Student: What chemical problem does this site on chemosensory protein 2 from Tetrastichinae pose?

Tutor: Its mostly helical surface mixes greasy side chains with lysines and acids, so a binder must cover nonpolar patches without stranding charges. Every structure and binding effect here is computed, and none has been tested experimentally.

Student: The target is: MKVILFVFLAFYAVAAEQLYSDQYDYVDVSKILSDDALREEYYNCYMGTSPCLTADAQYFKEILPEAALTKCVKCTDKQKDNFQKIATWFTKNQPEKWDAYTKKAVEIYNQSQKAPE

The starting nanobody is: QVQLVESGGGLVQPGGSLRLSCAASGFTISDKFMSWVRQAPGEGFEWVSSISVRGNKDDGDSAKGRFTTSRDDAKNTLYLQMSNLQPEDTGVYYCATFDISPDSGPGFSWGQGTQVTVSS

Modelled complex:
């Protein structure tokens, strides 16, 4: 009995998926995290409570919710490292802000999955 | 290593109730934001309910007033109490937490899920 399995078409589609743009991978996340005012500015931009003041902040605001919910599968190696640094810093130093951001990321991702008909 | 195992799903009639469980290992659930997420067939993930590190609970819009997340720290287990279930609540339910383990990469980890089906 010969059975043709079509089970892994989703796997092939994932393998063909394009990574996020590396155009802002030069940004020094450690420097942002160490500067209280700059860190808060980026955080508020990602939370949507203040405008994003730089093009890199706007770009990462747009992709980070998907990255968080998909285990950073479309991230460059630098983006994975940077996201790990951010998550580690907030979990250790400001866990309630981290809770708020991860909840926000889930909400944004949910809304993006409910595209208008 | 973060591991999450969901259970307690099944077939229920509209208006019925279910209690889902999520057994966690590799971390302490009271140290992390924990959430319940669901996926209906052919749709994306929908955040349903959550509990913060400090124990503050929050429901998503579709679960408003019907679902309650709780945890048992001694058993390292998260629960979702669902009431007044409707057919649109049908889907696979996952518990999730943000995983910062260096080996797995940054992002939410979740288990295999548990199927909830609401049908007469």
């Amino acid at each position: 009995m010969k059975v043709i399995l079509f089970v892994f078409l989703a796997f092939y589609a994932v393998a063909a998926e394009q990574l996020y743009s590396d155009q802002y991978d030069y940004v020094d996340v450690s420097k942002i995290l160490s500067d209280d005012a700059l860190r808060e500015e980026y955080y508020n931009c990602y939370m949507g409570t203040s405008p994003c003041l730089t093009a890199d902040a706007q770009y990462f605001k747009e992709i980070l919710p998907e990255a968080a919910l998909t285990k950073c599968v479309k991230c460059t190696d630098k983006q994975k490292d940077n996201f790990q640094k951010i998550a580690t810093w907030f979990t250790k130093n400001q866990p309630e802000k981290w809770d708020a951001y991860t909840k926000k990321a889930v909400e944004i991702y949910n809304q993006s999955q409910k595209a208008p008909e | 290593q973060v591991q999450l195992v969901e259970s307690g799903g099944g077939l229920v009639q509209p208006g019925g109730s279910l209690r889902l469980s999520c057994a966690a290992s590799g971390f302490t659930i009271s140290d992390k934001f924990m959430s319940w997420v669901r996926q209906a067939p052919g749709e994306g993930f929908e955040w349903v309910s959550s509990i913060s590190v400090r124990g503050n609970k929050d429901d998503g819009d579709s679960a408003k007033g019907r679902f309650t997340t709780s945890r048992d720290d001694a058993k390292n287990t998260l629960y979702l109490q669902m009431s007044n279930l409707q057919p649109e609540d049908t889907g696979v339910y996952y518990c999730a937490t943000f995983d910062i383990s260096p080996d797995s990469g940054p992002g939410f980890s979740w288990g295999q899920g548990t199927q909830v089906t609401v049908s007469s």

Both are numbered sequentially, without an antibody scheme. Each step makes substitutions in the parent, the best binder so far. In the model, do F33R and S104G tighten or loosen the complex?

Tutor: Neither; predicted binding is about the same, and the parent stays. In CDR1, F33 lies against target D99, T102 and K103. Arginine keeps only D99 but forms a salt bridge with it, perhaps an even trade. In CDR3, glycine gives up a marginal contact with target K71.

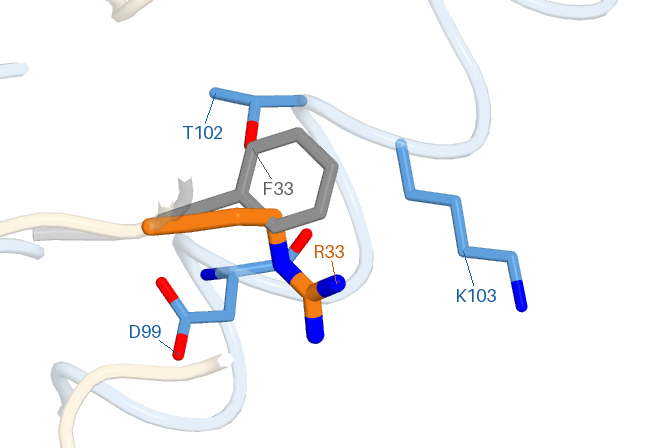
F33R beside target D99, T102 and K103, with the old side chain gray, the new one orange and target residues blue. Each close-up shows one of several predicted models, with close polar atoms joined by dashes; only those that persist from model to model count as bonds in the text.

Student: Would R54N, D99W and F108Q likely compromise the binder's hold?

Tutor: Yes, severely; the model finds no reliable pose. In the parent, R54 of CDR2 pairs with target E96, and the binder's D99 with target K71. F108 in CDR3 rests on target A68, L69, T102 and V106. Removing both charges and that ring leaves several possible causes.

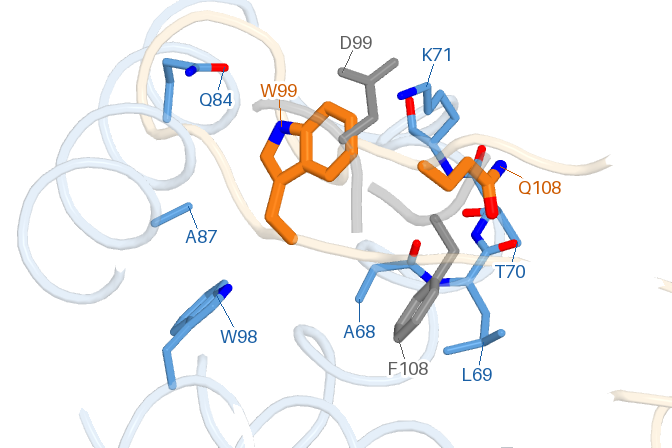
F108Q and D99W laid onto the parent's pose, near target A68, L69 and K71.

Student: Where does the I100Q, G107K, F108I variant stand?

Tutor: Far behind the parent in the prediction, with no dependable pose. Glutamine puts a polar group where I100 meets target A87 and T91. G107's backbone hydrogen-bonds to target K71, so a lysine there may be repelled, and the F108 ring is gone too.

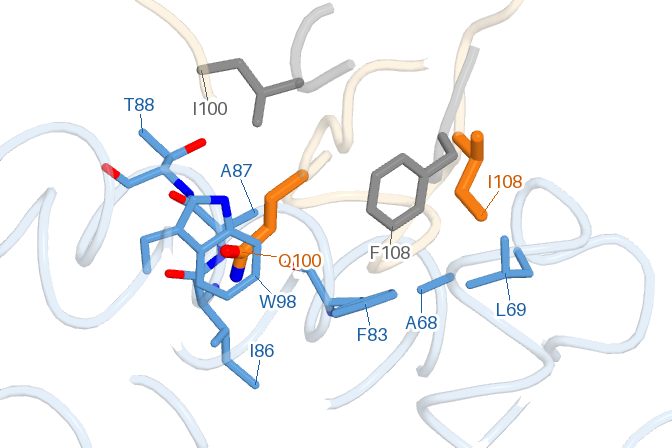
F108I and I100Q laid onto the parent's pose, near target A68, L69 and A87.

Student: Were the binder to carry F33E, F108W and S109Y, how would it fare?

Tutor: Likely much worse, and its placement is uncertain. Glutamate brings an acid toward target D99, tryptophan may overfill F108's space, and tyrosine replaces a small serine that hydrogen-bonds to target K71.

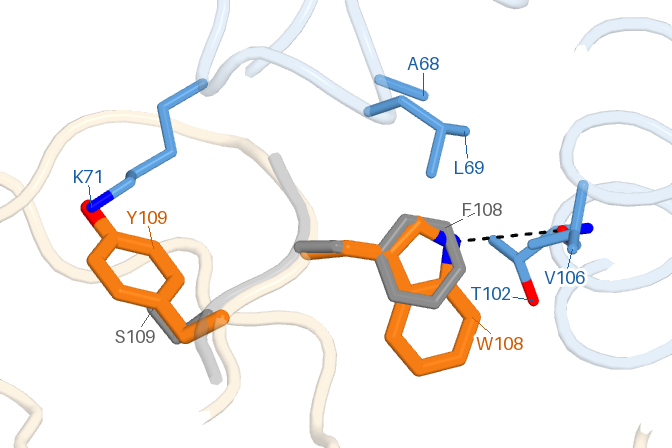
F108W and S109Y near target A68, L69, K71, T102 and V106.

Student: Tighter or looser binding after S52Y and G105Q?

Tutor: Much looser, by prediction, with no trustworthy pose. S52 in CDR2 only grazes target D99, while G105's backbone bonds to target K71. The larger side chains may crowd the interface or reshape a loop.

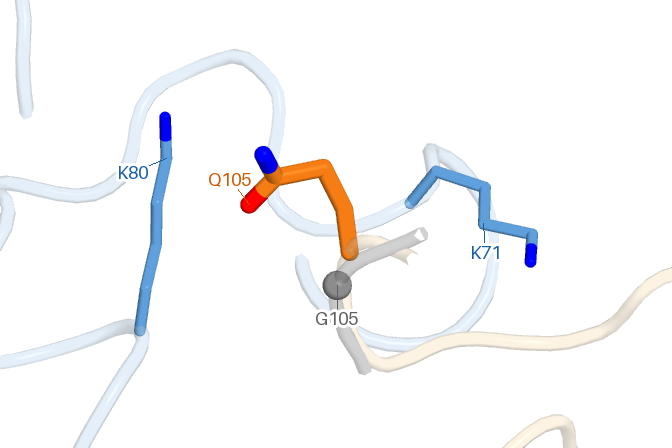
G105Q near target K71 and K80.

Student: Do D99E, S104H and F108S tighten or loosen the modelled complex?

Tutor: They loosen it greatly, and no pose is convincing. Glutamate retains the charge that pairs with target K71 but lengthens its reach, and histidine adds bulk nearby. Serine cannot cover F108's nonpolar patch, a plausible cause, though not an isolated one.

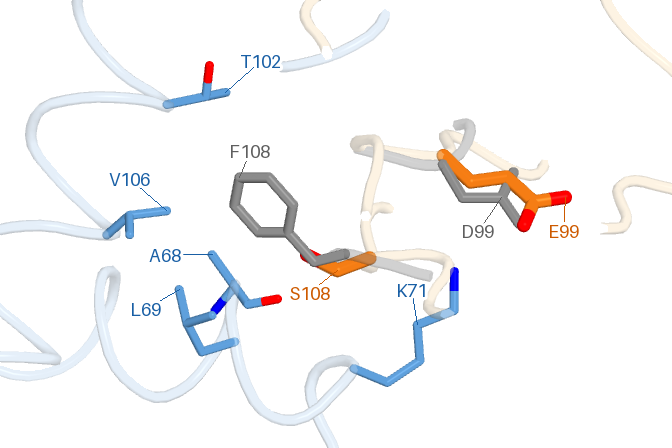
F108S and D99E laid onto the parent's pose, near target L69, K71 and V106.

Student: Would S52R, R54Y and S109E likely compromise the hold?

Tutor: Yes, it probably weakens. R52 gains a salt bridge to target D99, and E109 turns a hydrogen bond to target K71 into another. But Y54 loses target E96, and binder V53, D58 and I100 each shed a contact. New charge pairs do not guarantee a net gain.

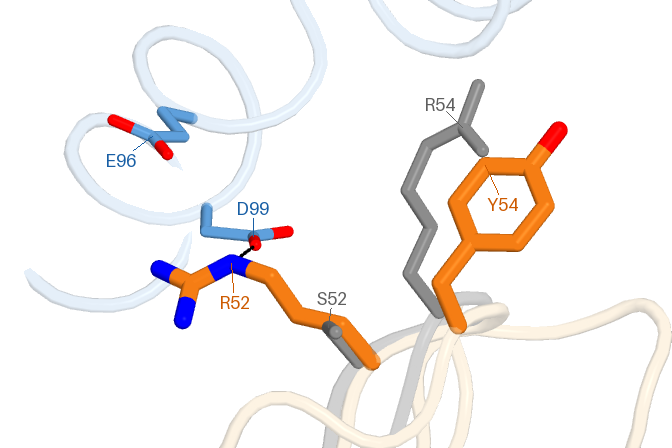
S52R and R54Y near target E96 and D99, with the parent laid onto the new pose.

Student: Where do D99T and P106I leave the binder?

Tutor: Behind the parent, as computed. Neutral threonine cannot keep the salt bridge to target K71. P106 sits against target C72, K80 and F83; isoleucine trades K80 for Q84 and removes proline's restraint on the loop. Either substitution could be costly.

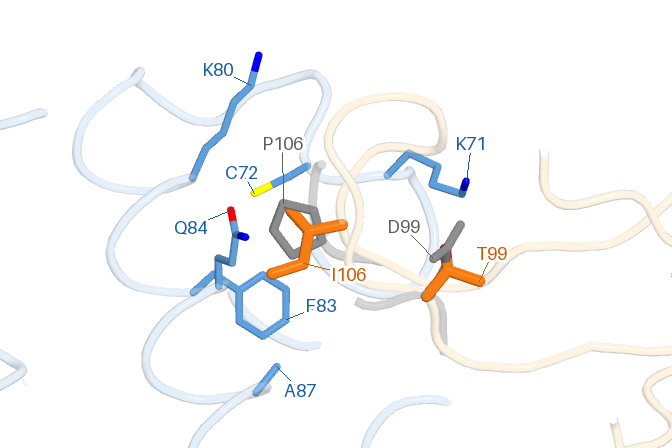
P106I and D99T near target K71, C72, K80, F83 and Q84.

Student: How would it fare with F33S, S52T and G105P?

Tutor: Likely better, and this becomes the parent. S33 surrenders the ring's packing and, like T52, only brushes target D99. P105 keeps the backbone bond to target K71. The contacts don't explain the gain, though proline may stiffen CDR3 in a useful shape.

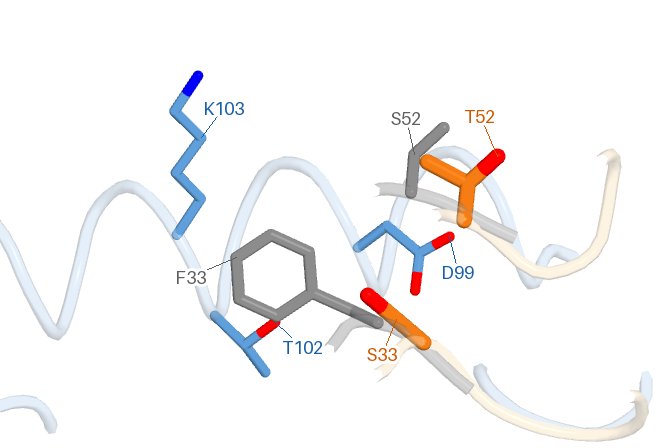
F33S and S52T near target D99, T102 and K103.

Student: Tighter or looser after I29F, N56S and D103E?

Tutor: Tighter in the model, so all three are carried forward. These positions, one in each CDR, make no lasting target contact before or after. Any effect is presumably indirect, perhaps through loop shape.

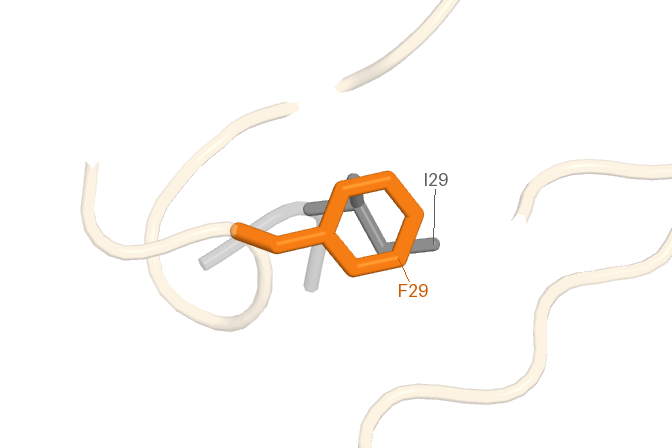
I29F, with no target residue close enough to draw.

Student: In the model, do G107A, F108L and S109M tighten or loosen the complex?

Tutor: They loosen it sharply. Leucine keeps the backbone bond to target A68 but no longer packs against A68 or V106. A107 and M109 lean on target K71, which loses its polar links to binder D99, S104, P105 and position 109. Nonpolar contact seems a poor replacement around this charge.

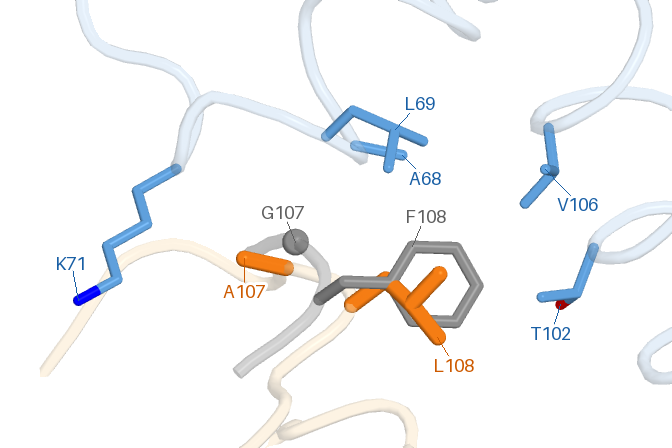
F108L and G107A near target A68, L69, K71, T102 and V106.

Student: Would F98I, S104D and S109D likely compromise the hold?

Tutor: Yes, heavily, by prediction. F98 in CDR3 spans target A68, F83, A87, W98 and T102, and the smaller isoleucine misses both alanines. D109 forms a salt bridge with target K71, but D104 loses serine's hydrogen bond to it. The extra acids do not rescue this variant.

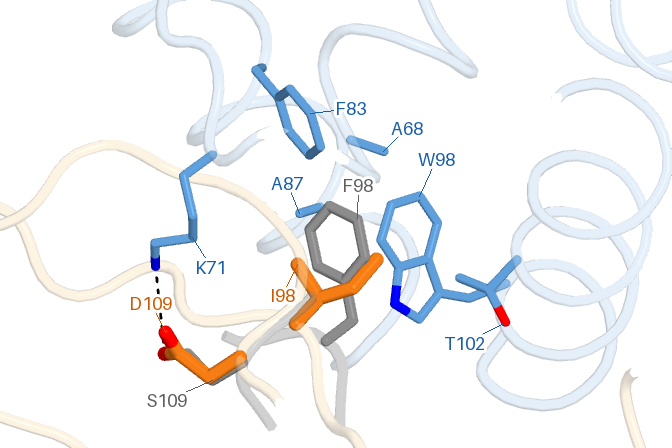
F98I and S109D near target A68, K71, F83, A87 and W98.

Student: Where does the R54Y, I100F, S104Y variant stand?

Tutor: Far behind in predicted binding. F100 adds contact with target T88, but Y54 exchanges the salt bridge to target E96 for packing on P95, and Y104 lets go of target K71. The added rings apparently cannot repay those polar losses.

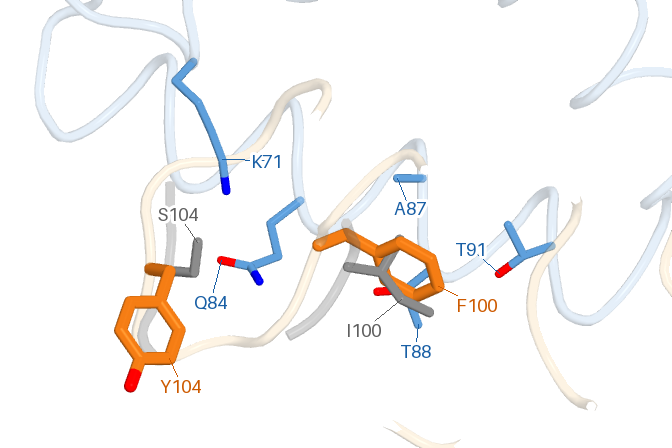
I100F and S104Y near target K71, Q84, A87, T88 and T91.

Student: How would the binder fare with T52L and S109H?

Tutor: Likely worse. Leucine presses on target E96 and D99, a poor chemical match for a greasy group, and binder S33 loses the hydrogen bond it makes to that aspartate in the parent. Histidine also drops serine's bond to target K71.

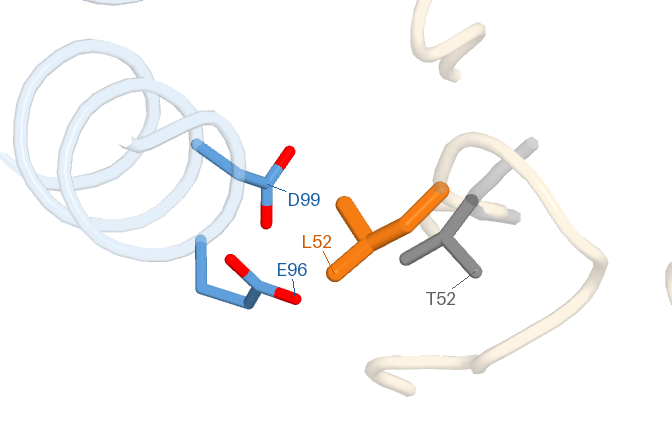
T52L near target E96 and D99.

Student: Tighter or looser after P105T, G107L and S109P?

Tutor: Far looser, as modelled, with no credible pose. All three lie in the stretch running past target K71. Threonine frees the backbone, leucine adds bulk, and proline removes S109's hydroxyl, so the loop may no longer fit around the lysine.

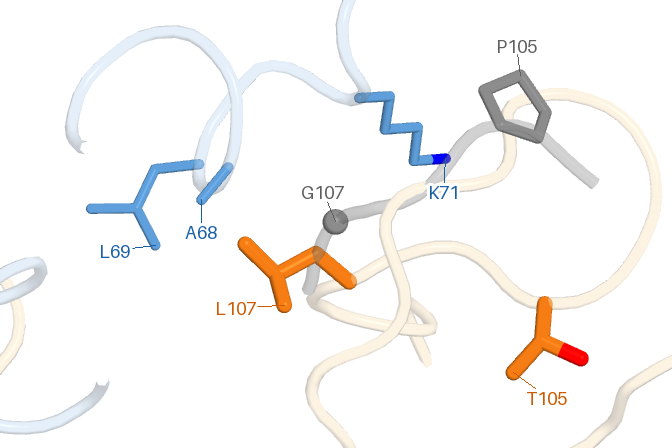
G107L and P105T near target A68, L69 and K71.

Student: Do F98M and S109G tighten or loosen the computed complex?

Tutor: They loosen it greatly. Flexible methionine keeps target F83 and W98 but loses A68, A87 and T102, suggesting that a flat ring fills this space better. Glycine cannot replace S109's bond to target K71, and binder S104's bond goes too.

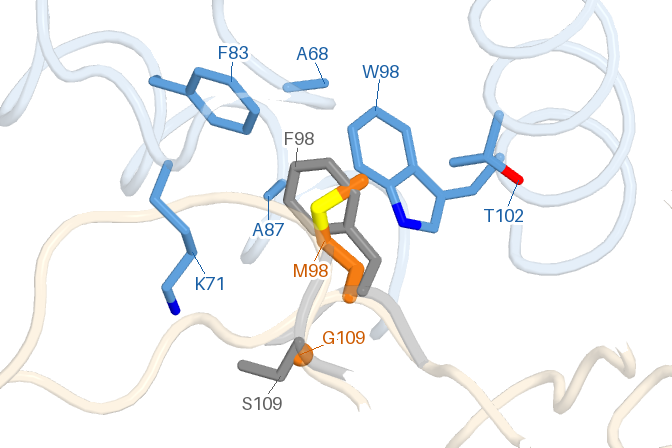
F98M and S109G near target A68, K71, F83, A87 and W98.

Student: Would S33Y and P105V likely compromise the hold?

Tutor: Yes, drastically; the model cannot place the binder with confidence. Tyrosine replaces the serine bonded to target D99, and valine the proline whose backbone meets target K71. Since the starting binder accommodates a ring at 33, I suspect the branched valine, but cannot separate the two.

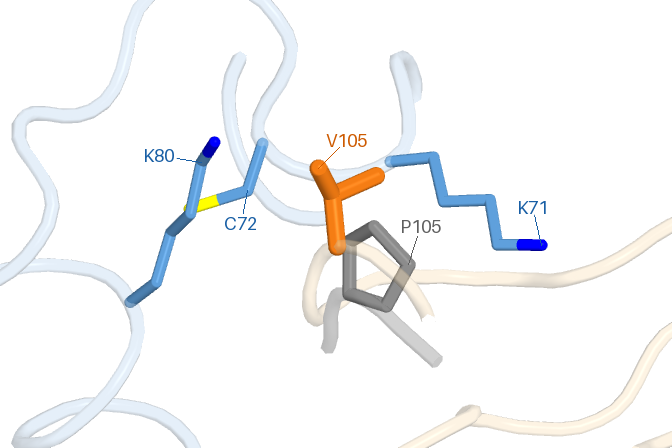
P105V near target K71, C72 and K80.

Student: Where do D58G and I100T put the binder?

Tutor: Ahead in the prediction, making it the new parent. Glycine in CDR2 gives up a salt bridge to target K103. Threonine keeps target A87 but loses T91 and the backbone bond to Q84. Meanwhile, binder S50 gains a hydrogen bond to target D99, and T52 settles against target P95 and E96. Removing an acid may let CDR2 approach this acidic patch.

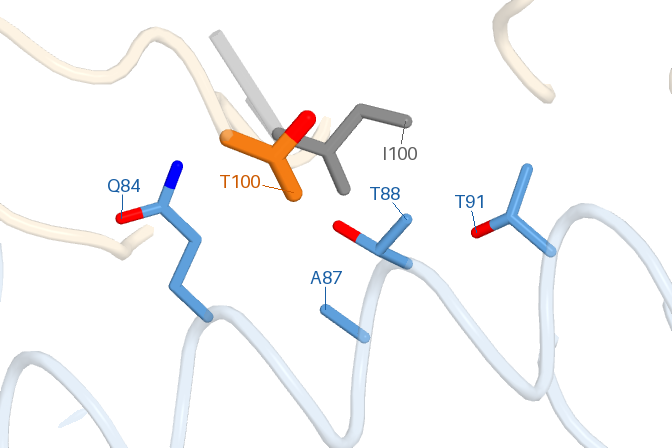
I100T near target Q84, A87, T88 and T91.

Student: How would it fare with S33E, R54E and S101R?

Tutor: Likely worse, so the parent stays. E33 swaps a hydrogen bond to target D99 for a like-charge encounter. E54 loses arginine's contacts with target N93, P95 and E96, and R101 in CDR3 brings positive charge near target K71. All three charges appear mismatched.

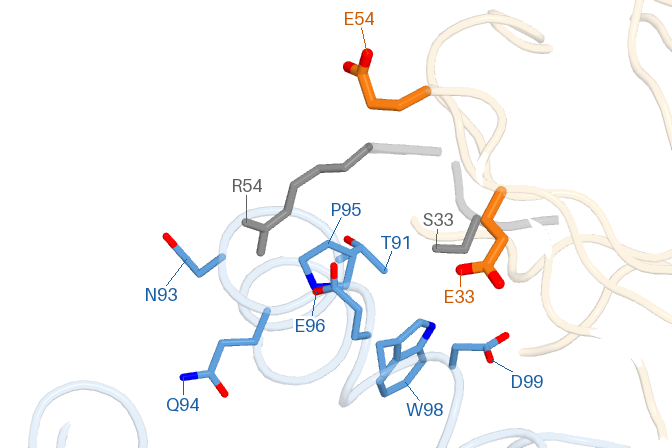
R54E and S33E near target N93, P95, E96 and D99.

Student: Which design is best overall?

Tutor: The one carrying I29F, F33S, S52T, N56S, D58G, I100T, D103E and G105P. It is predicted to bind far better than the start, with a confidently modelled interface.

Its sequence is: QVQLVESGGGLVQPGGSLRLSCAASGFTFSDKSMSWVRQAPGEGFEWVSSITVRGSKGDGDSAKGRFTTSRDDAKNTLYLQMSNLQPEDTGVYYCATFDTSPESPPGFSWGQGTQVTVSS

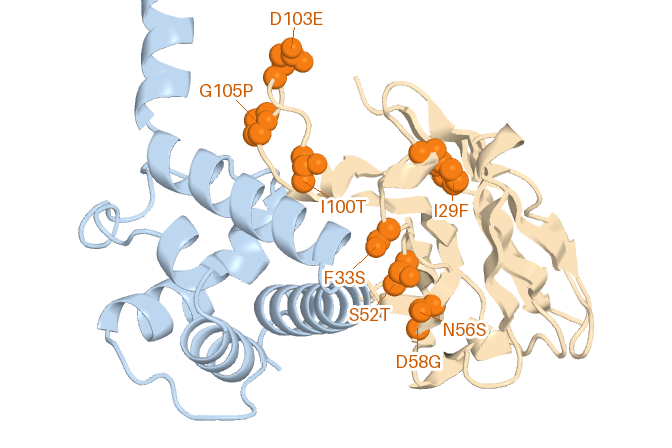
The final complex, with the target pale blue, the binder pale orange and side chains that differ from the start as orange spheres.

Student: What does this target want from a binder?

Tutor: Substitutions came in groups, so individual roles are inferred. The predictions favor phenylalanine at binder 98, against target A68, F83, A87 and W98, and at 108, against target A68, L69 and T102. Framework W47 and W110 extend the packing.

Target K71 is best served by binder D99, the small hydroxyls of S104 and S109, and the backbone of P105, with P106 lying against target C72 and F83. The target's acids suit binder R54 and S56 at E96, and S33 and S50 at D99.

The predictions argue against replacing either phenylalanine, adding bulk around target K71, losing the salt bridges from binder R54 and D99, or setting like charges face to face.